Interviewer: The target is an HTH hxlR-type domain-containing protein from the Terrabacteria group: MVEFLCGLDAAVAVVGGKWKPLILWALSVEPRRTGELRRELSGVSEKVLTQQLRELERDGVVHREIHQQVPPKVVYRLTRKGAALDRALRPLGEWGEEHMDAIREVRA

The starting nanobody, numbered sequentially along its chain, is: DVQLVESGGGLVQAGGSLRLSCAASGFQFLIPNMYWGRQAPGKGREWVSFIMRDSDETAYASSVKGRFTISRDNAKNTLYLQMNNLKPEDTALYYCAKENMDQASDVNLSWGQGTQVTVSS

Predicted complex (target, then binder):
Amino acid sequence: MVEFLCGLDAAVAVVGGKWKPLILWALSVEPRRTGELRRELSGVSEKVLTQQLRELERDGVVHREIHQQVPPKVVYRLTRKGAALDRALRPLGEWGEEHMDAIREVRA
Amino acid sequence: DVQLVESGGGLVQAGGSLRLSCAASGFQFLIPNMYWGRQAPGKGREWVSFIMRDSDETAYASSVKGRFTISRDNAKNTLYLQMNNLKPEDTALYYCAKENMDQASDVNLSWGQGTQVTVSS
Repeated sequence: MVEFLCGLDAAVAVVGGKWKPLILWALSVEPRRTGELRRELSGVSEKVLTQQLRELERDGVVHREIHQQVPPKVVYRLTRKGAALDRALRPLGEWGEEHMDAIREVRA
Repeated sequence: DVQLVESGGGLVQAGGSLRLSCAASGFQFLIPNMYWGRQAPGKGREWVSFIMRDSDETAYASSVKGRFTISRDNAKNTLYLQMNNLKPEDTALYYCAKENMDQASDVNLSWGQGTQVTVSS
């Protein structure tokens, strides 16, 4: 059984890493196919993106849907839990925007 | 290189059954969604069946629903189409296809060369 020290520990377990917060951001704009996500998230490989989406789906943050058309297409969208998580990430992004020049300088 | 090689087609009487196979290579089989399509003489290519990656979730064209079943064997990198209660209108060249992840705009598929199914009355 997985144990968490606090709510932040649980949240980081879900969104930790480079790609998952960025996937949530892209899906907050609109539902997307995997190829569309790859275009938005330049540099992510097919294998990595597929695995990230699997993990987010297992955590109940994203959902796959078959859109009926000819031929059928599969899109990902945020669940209600996922949308709430995306909203919770917004202040973190704002902090990042404010501090990213300084962070870049320190890491140069 | 992506290769999709269909087999299992042939001549069958109406009401009969066939099982088509598609041997896949040149890509990781579980990453793309997979499709079967067909092209009848004098007509455009149409989708027939769909199977979602990492899932048992499937979809079928209304003309074949209840008669055809898509499946796959991930250990053999092989996609299948079980076709039961075949009708003369099912006569077509049958293709398997994989979804391409390189395109952002619309569903884009890579197709095999096809296997002929002919249903006599």

Designer: All structures and binding outcomes here are computed predictions, not experimental measurements.

Interviewer: What happens when the nanobody takes M52G and V107D?

Designer: The pair is predicted to be deleterious. In the parent, M52 in CDR2 rests against target R64, I66 and V74, and V107 in CDR3 against target P71 and K73. The variant cannot be placed reliably. Deleting one nonpolar side chain and charging the other could each cost hydrophobic contact.

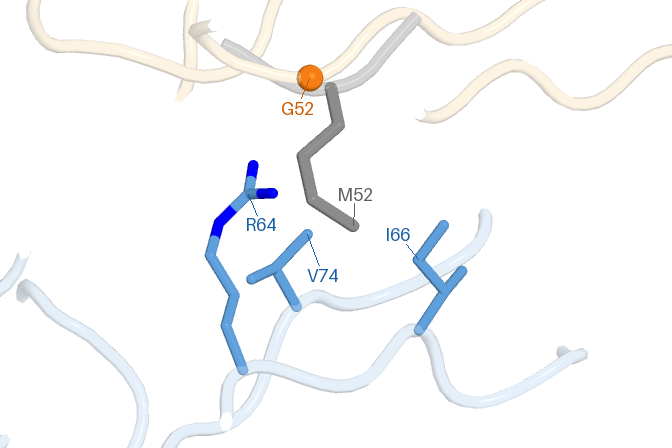
M52G beside target R64, I66 and V74, with the old side chain gray, the new one orange and target residues blue. Throughout, dashed lines are the polar contacts of just the one model drawn; only those that persist from model to model count as bonds in the text.

Interviewer: What about D102K and S105Q in CDR3?

Designer: This variant is expected to be a weaker binder. Binder D102 only grazes target R38 and E46, as S105 does target R33 and E36. The new binding geometry is uncertain, but swapping an acid for lysine near arginines may be unfavorable.

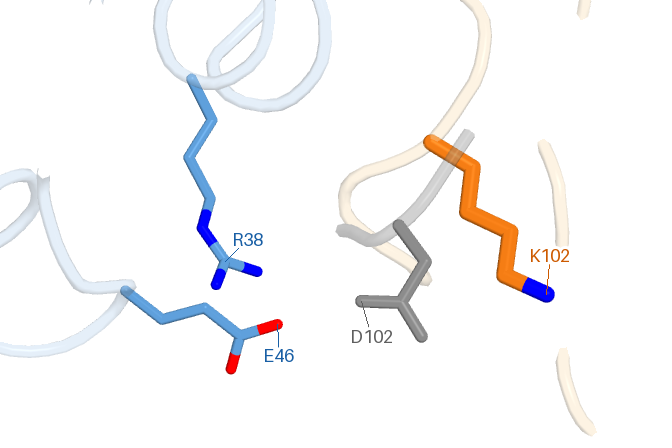
D102K with target R38 and E46.

Interviewer: And I31M with R53W?

Designer: Together they are predicted to be damaging. I31 in CDR1 lies against target K47. R53 in CDR2 meets target T50, hydrogen-bonds to Y76 and has a backbone hydrogen bond with R64, despite their like charges. No dependable arrangement emerges for the variant; bulky tryptophan may suit this polar spot poorly, though either mutation could be responsible.

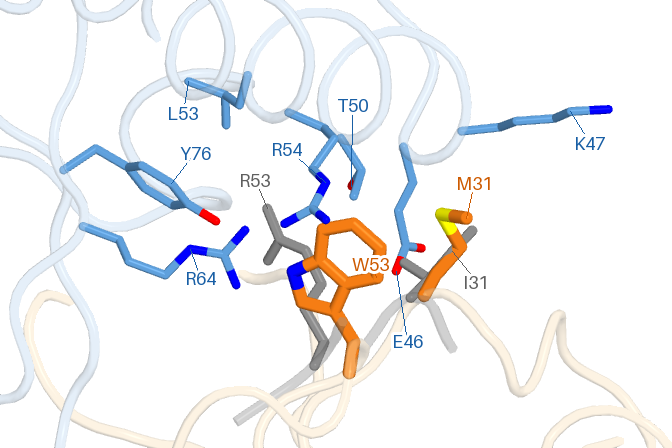
R53W and I31M with target K47, T50, R64, Y76 and their neighbors.

Interviewer: How do D54T and S55R in CDR2 fare?

Designer: They are predicted to be deleterious. Binder D54 forms a salt bridge with target R54, while S55 brushes target R64. The variant's contacts are unresolved, but removing an acid and adding a base plausibly works against these arginines.

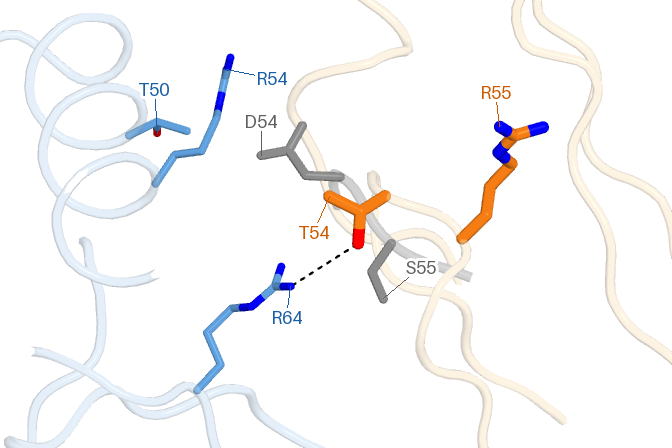
D54T and S55R with target T50, R54 and R64.

Interviewer: Suppose S55W comes with D106Q?

Designer: A weaker binder is expected. Tryptophan replaces the small serine near target R64, and glutamine replaces a CDR3 aspartate that has a backbone hydrogen bond with target R33. With no trustworthy model of the complex, crowding and lost negative charge are only possible causes.

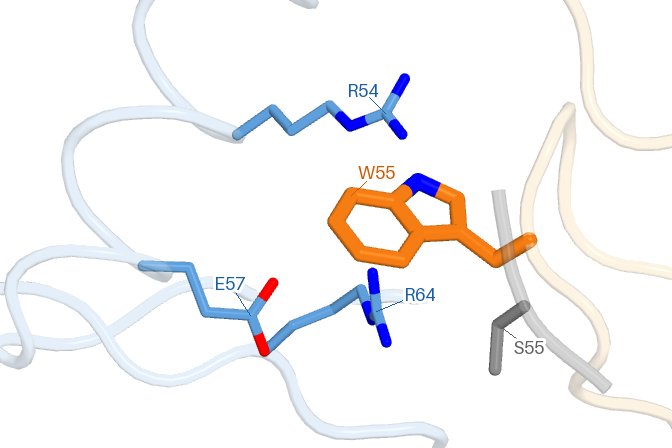
S55W with target R54, E57 and R64.

Interviewer: And S55T with E99Y?

Designer: That combination is predicted to be damaging. E99 in CDR3 has a salt bridge with target R33 that tyrosine cannot make, and the variant's placement is uncertain. Each mutation of binder S55 comes with a partner, so its own effect is unknown.

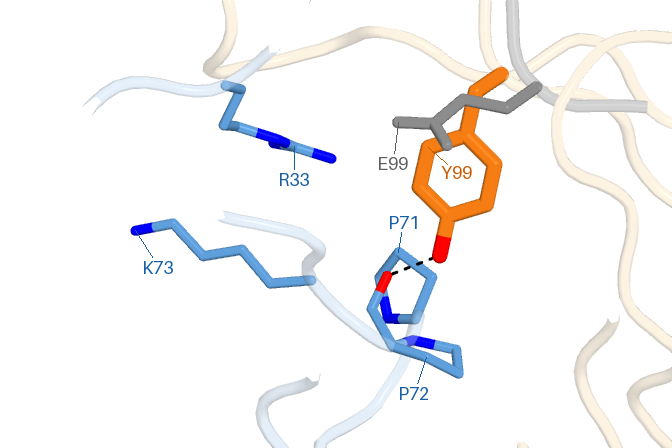
E99Y with target R33, P71, P72 and K73.

Interviewer: What do Q28D and N108L do?

Designer: They are predicted to be beneficial, and this variant becomes the parent. In CDR3, N108 has no lasting contact, whereas leucine settles against target R33, P71 and K73, probably using the proline ring and the basic residues' aliphatic stems. CDR1 position 28 skims target K47 either way, though neither mutation is isolated.

Elsewhere, binder D54 gains a salt bridge with target R64, and binder N100 and S105 gain backbone hydrogen bonds with target R33 and R39, respectively. The binder gives up E99's salt bridge and the backbone hydrogen bonds of R53 and A104.

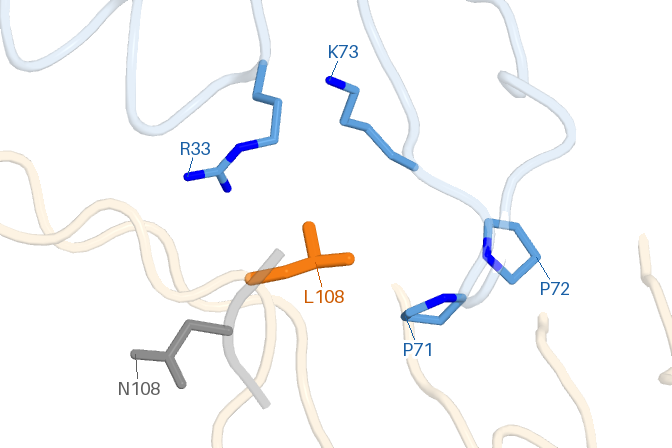
N108L with target R33, P71, P72 and K73.

Interviewer: What about Q103P in CDR3?

Designer: It is predicted to be advantageous and is carried forward. Like glutamine, proline lies against target R38 and R39, with a backbone hydrogen bond to R39. The contacts do not explain the gain; proline may stiffen the loop in a suitable shape.

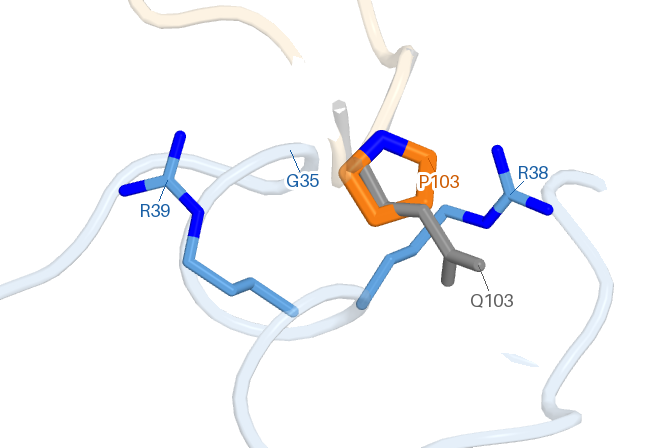
Q103P with target G35, R38 and R39.

Interviewer: How does the parent respond to F50V and R53Q in CDR2?

Designer: The variant is expected to be a weaker binder. Binder F50 covers target I66 and V74, while valine scarcely reaches I66. Glutamine loses R53's hydrogen bond to target Y76 and close contact with T50. Binder Y35 and framework W47 also lose packing around target P71, suggesting that the shorter side chains loosen the wider patch.

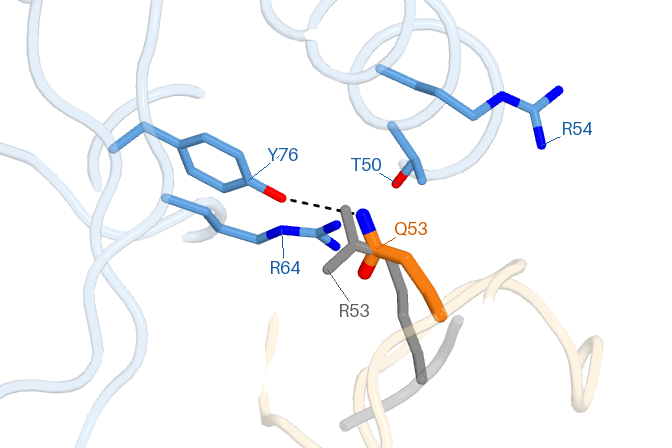
R53Q with target T50, R54, R64 and Y76.

Interviewer: And E57Y with P103E?

Designer: These are predicted to be deleterious. CDR2 position 57 still meets target I66, and binder position 103 keeps its contacts with target R38 and R39. However, binder F50 loses target I66, and binder M52 loses target V74. Tyrosine may disturb its neighbors, or the loop may miss proline's rigidity.

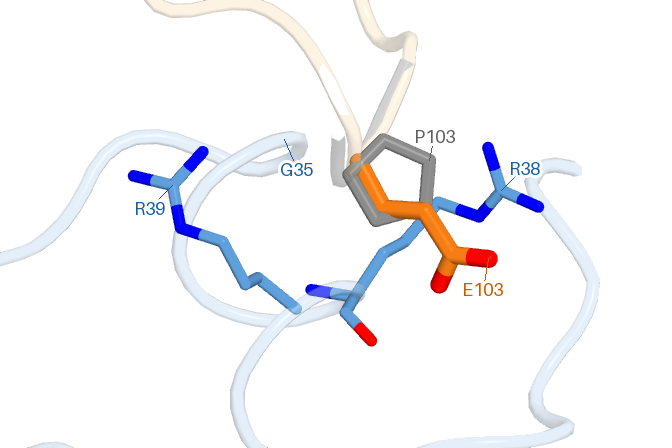
P103E with target G35, R38 and R39.

Interviewer: What comes of I31T and F50W?

Designer: They are predicted to be severely damaging. In the parent, I31 touches target E46 and K47, and F50 sits on target I66 and V74. The variant has no reliable placement. Threonine offers less nonpolar surface and tryptophan may be too large, but their effects cannot be separated.

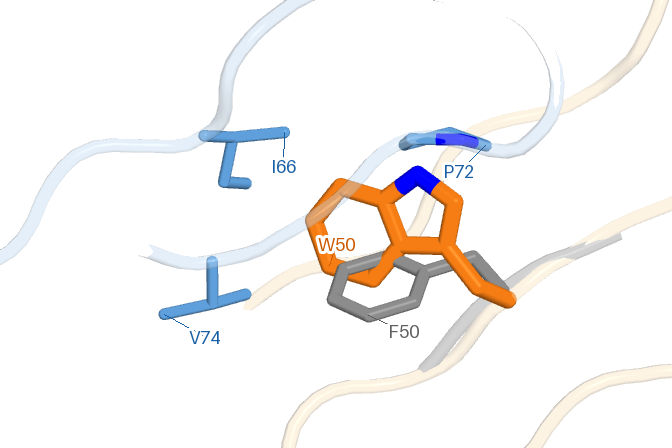
F50W, laid onto the parent's pose, with target I66, P72 and V74.

Interviewer: What about N100D alone?

Designer: A weaker binder is expected. This CDR3 position keeps its backbone hydrogen bond with target R33, so the contacts offer no explanation. Extra negative charge is not automatically favored, even at an arginine-rich site.

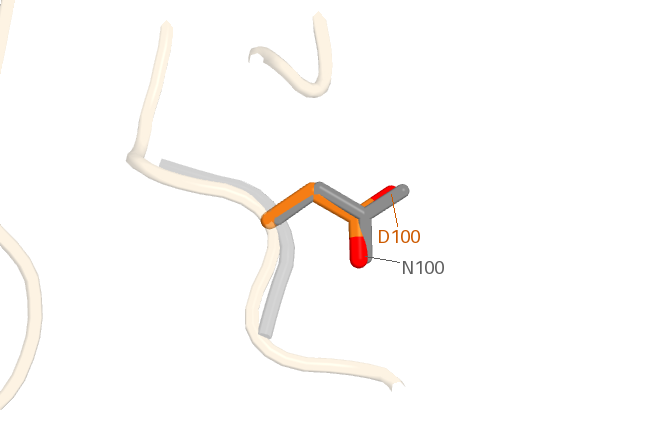
N100D, with no target residue close enough to be drawn.

Interviewer: And N33F with A104D?

Designer: The pair is predicted to be deleterious. In CDR1, phenylalanine turns a glancing contact with target V74 into a close one, while CDR3 position 104 loses its faint touch on target R39. Binder R53, D54 and S105 lose polar links to target Y76, R54 and R39, respectively, which may outweigh the added packing.

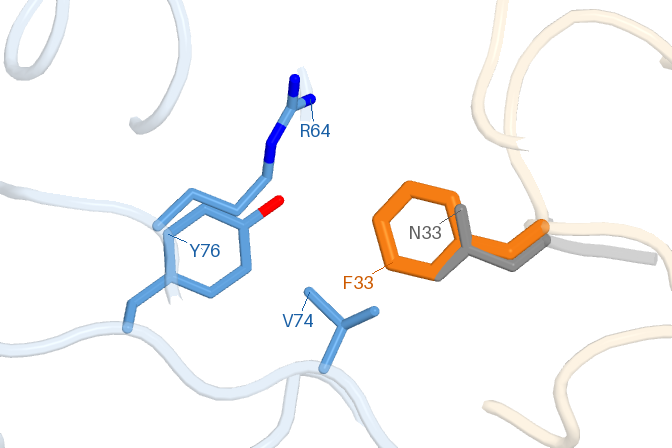
N33F with target R64, V74 and Y76.

Interviewer: How do Y35Q and E57I fare?

Designer: This variant is expected to be a much weaker binder. Y35 in CDR1 lies against target P71 and P72 and hydrogen-bonds to the P72 backbone, while binder E57 contacts target I66. The new interface cannot be modelled with confidence. Losing an aromatic ring against prolines is a plausible cause, though E57I may contribute.

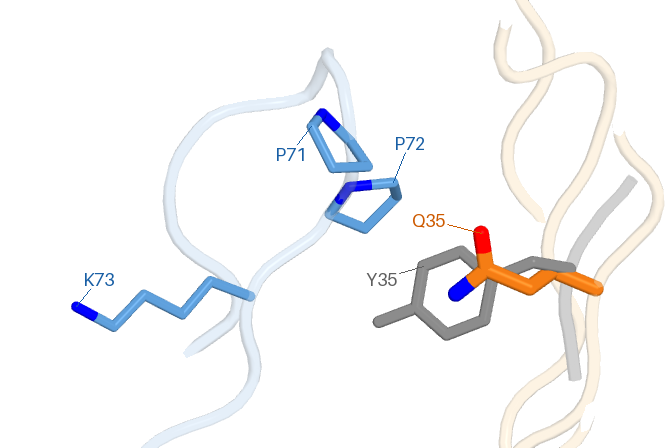
Y35Q with target P71, P72 and K73.

Interviewer: What about L30D and P32H in CDR1?

Designer: They are predicted to be beneficial, and both join the parent. Binder position 30 makes no stable contact before or after, and H32 only grazes target E46, where proline had no steady partner. Elsewhere, binder D56 gains a salt bridge with target R64, although binder D28 nears the like-charged target E46. The benefit may be indirect, through loop shape.

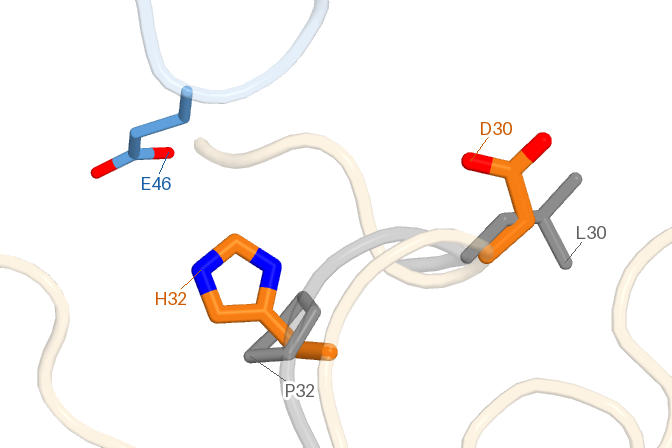
P32H and L30D with target E46.

Interviewer: And D56Q in CDR2?

Designer: It is predicted to be neutral, and the parent keeps D56. The salt bridge with target R64 gives way to a faint contact. That bridge seems dispensable, perhaps because binder D54 also pairs with this arginine.

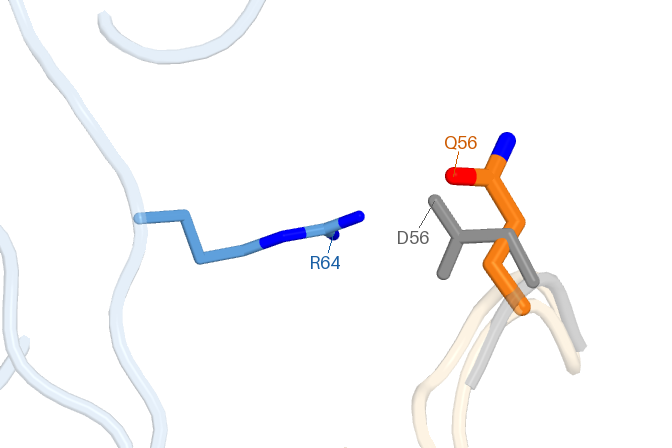
D56Q with target R64.

Interviewer: What does I31N do?

Designer: It is predicted to be damaging. Isoleucine spans target E46, K47 and T50, whereas asparagine retains T50 and hydrogen-bonds to it and to target R54. Binder R53 shifts its packing from target T50 to R54, and binder M101 picks up T50. The new hydrogen bonds may not repay the lost packing and the cost of stripping water from an amide.

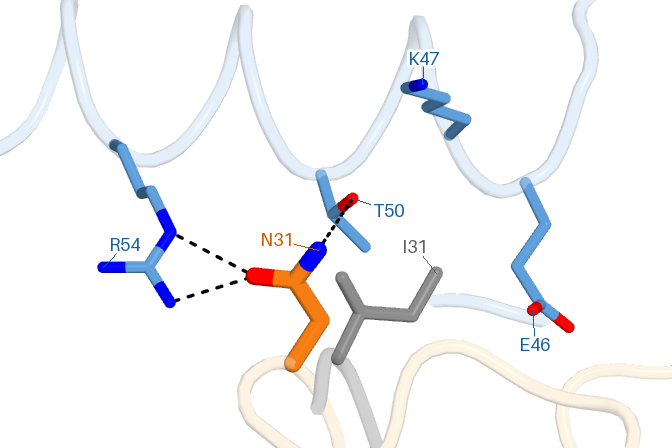
I31N with target E46, K47, T50 and R54.

Interviewer: And Y35F?

Designer: The mutation is predicted to be deleterious. The ring stays against target P72, but the hydrogen bond to its backbone and the contact with P71 disappear. Since only the hydroxyl is removed, that group appears to help anchor the ring on this loop.

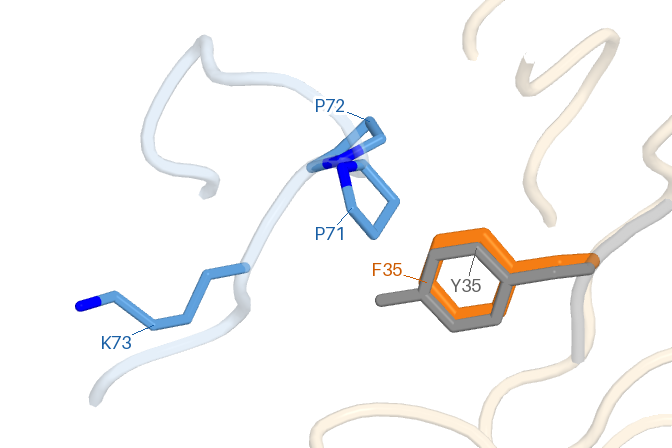
Y35F with target P71, P72 and K73.

Interviewer: What about V107D with L108P in CDR3?

Designer: A weaker binder is expected. Binder position 107 only brushes target R33 either way. Proline at 108 keeps leucine's contact with target R33 but loses K73. Its shorter reach, its constrained backbone or the neighboring new charge could be responsible.

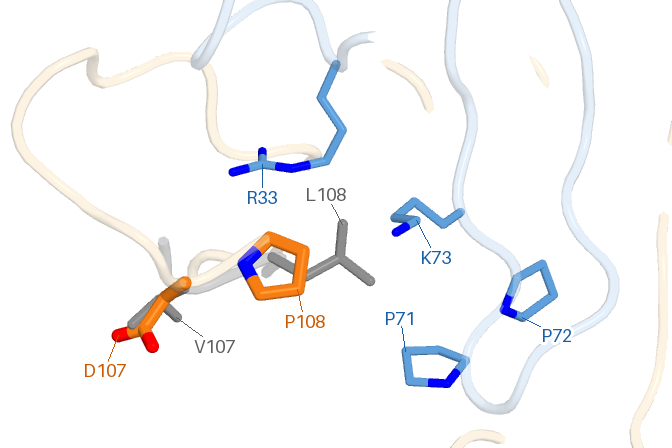
L108P and V107D with target R33, P71, P72 and K73.

Interviewer: Which design ranks best overall?

Designer: The one carrying Q28D, L30D, P32H, Q103P and N108L. It is expected to be a far stronger binder than the start, and its interface is modelled with confidence. Its sequence is: DVQLVESGGGLVQAGGSLRLSCAASGFDFDIHNMYWGRQAPGKGREWVSFIMRDSDETAYASSVKGRFTISRDNAKNTLYLQMNNLKPEDTALYYCAKENMDPASDVLLSWGQGTQVTVSS

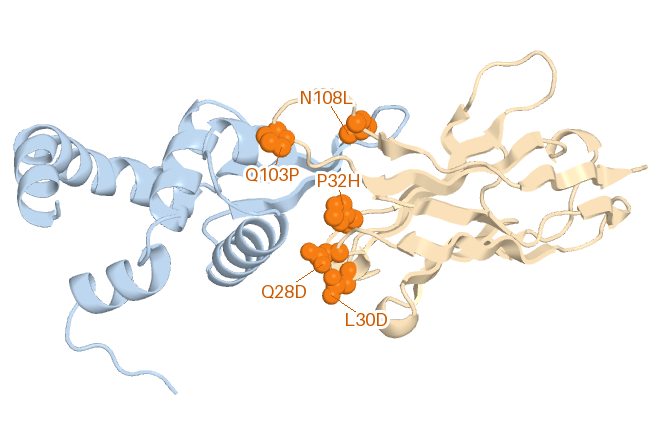
The whole final complex, with the target pale blue, the binder pale orange and side chains that differ from the start as orange spheres.

Interviewer: What does this target want from a binder?

Designer: The predictions favor close nonpolar packing on the target's I66, V74 and V70–P72 loop, supplied by binder Y35, W47, F50 and M52, with Y35's hydroxyl bonded to the target backbone. They prefer isoleucine at binder position 31, against target E46, K47 and T50. In CDR3 they favor uncharged N100, proline at 103 beside target R38 and R39, and, on evidence from paired mutations, leucine at 108 against target R33 and K73. In CDR2, the favored design keeps R53 bonded to target Y76 and acidic D54 beside target R64, while position 56 tolerates glutamine.

They argue against shrinking the packing residues, removing Y35's hydroxyl or making binder position 31 polar. Tryptophan at binder position 50, 53 or 55 is also suspect, though never isolated. Near the target's arginines, an added acid or hydrogen bond is no guarantee of a predicted gain, especially when existing packing is lost.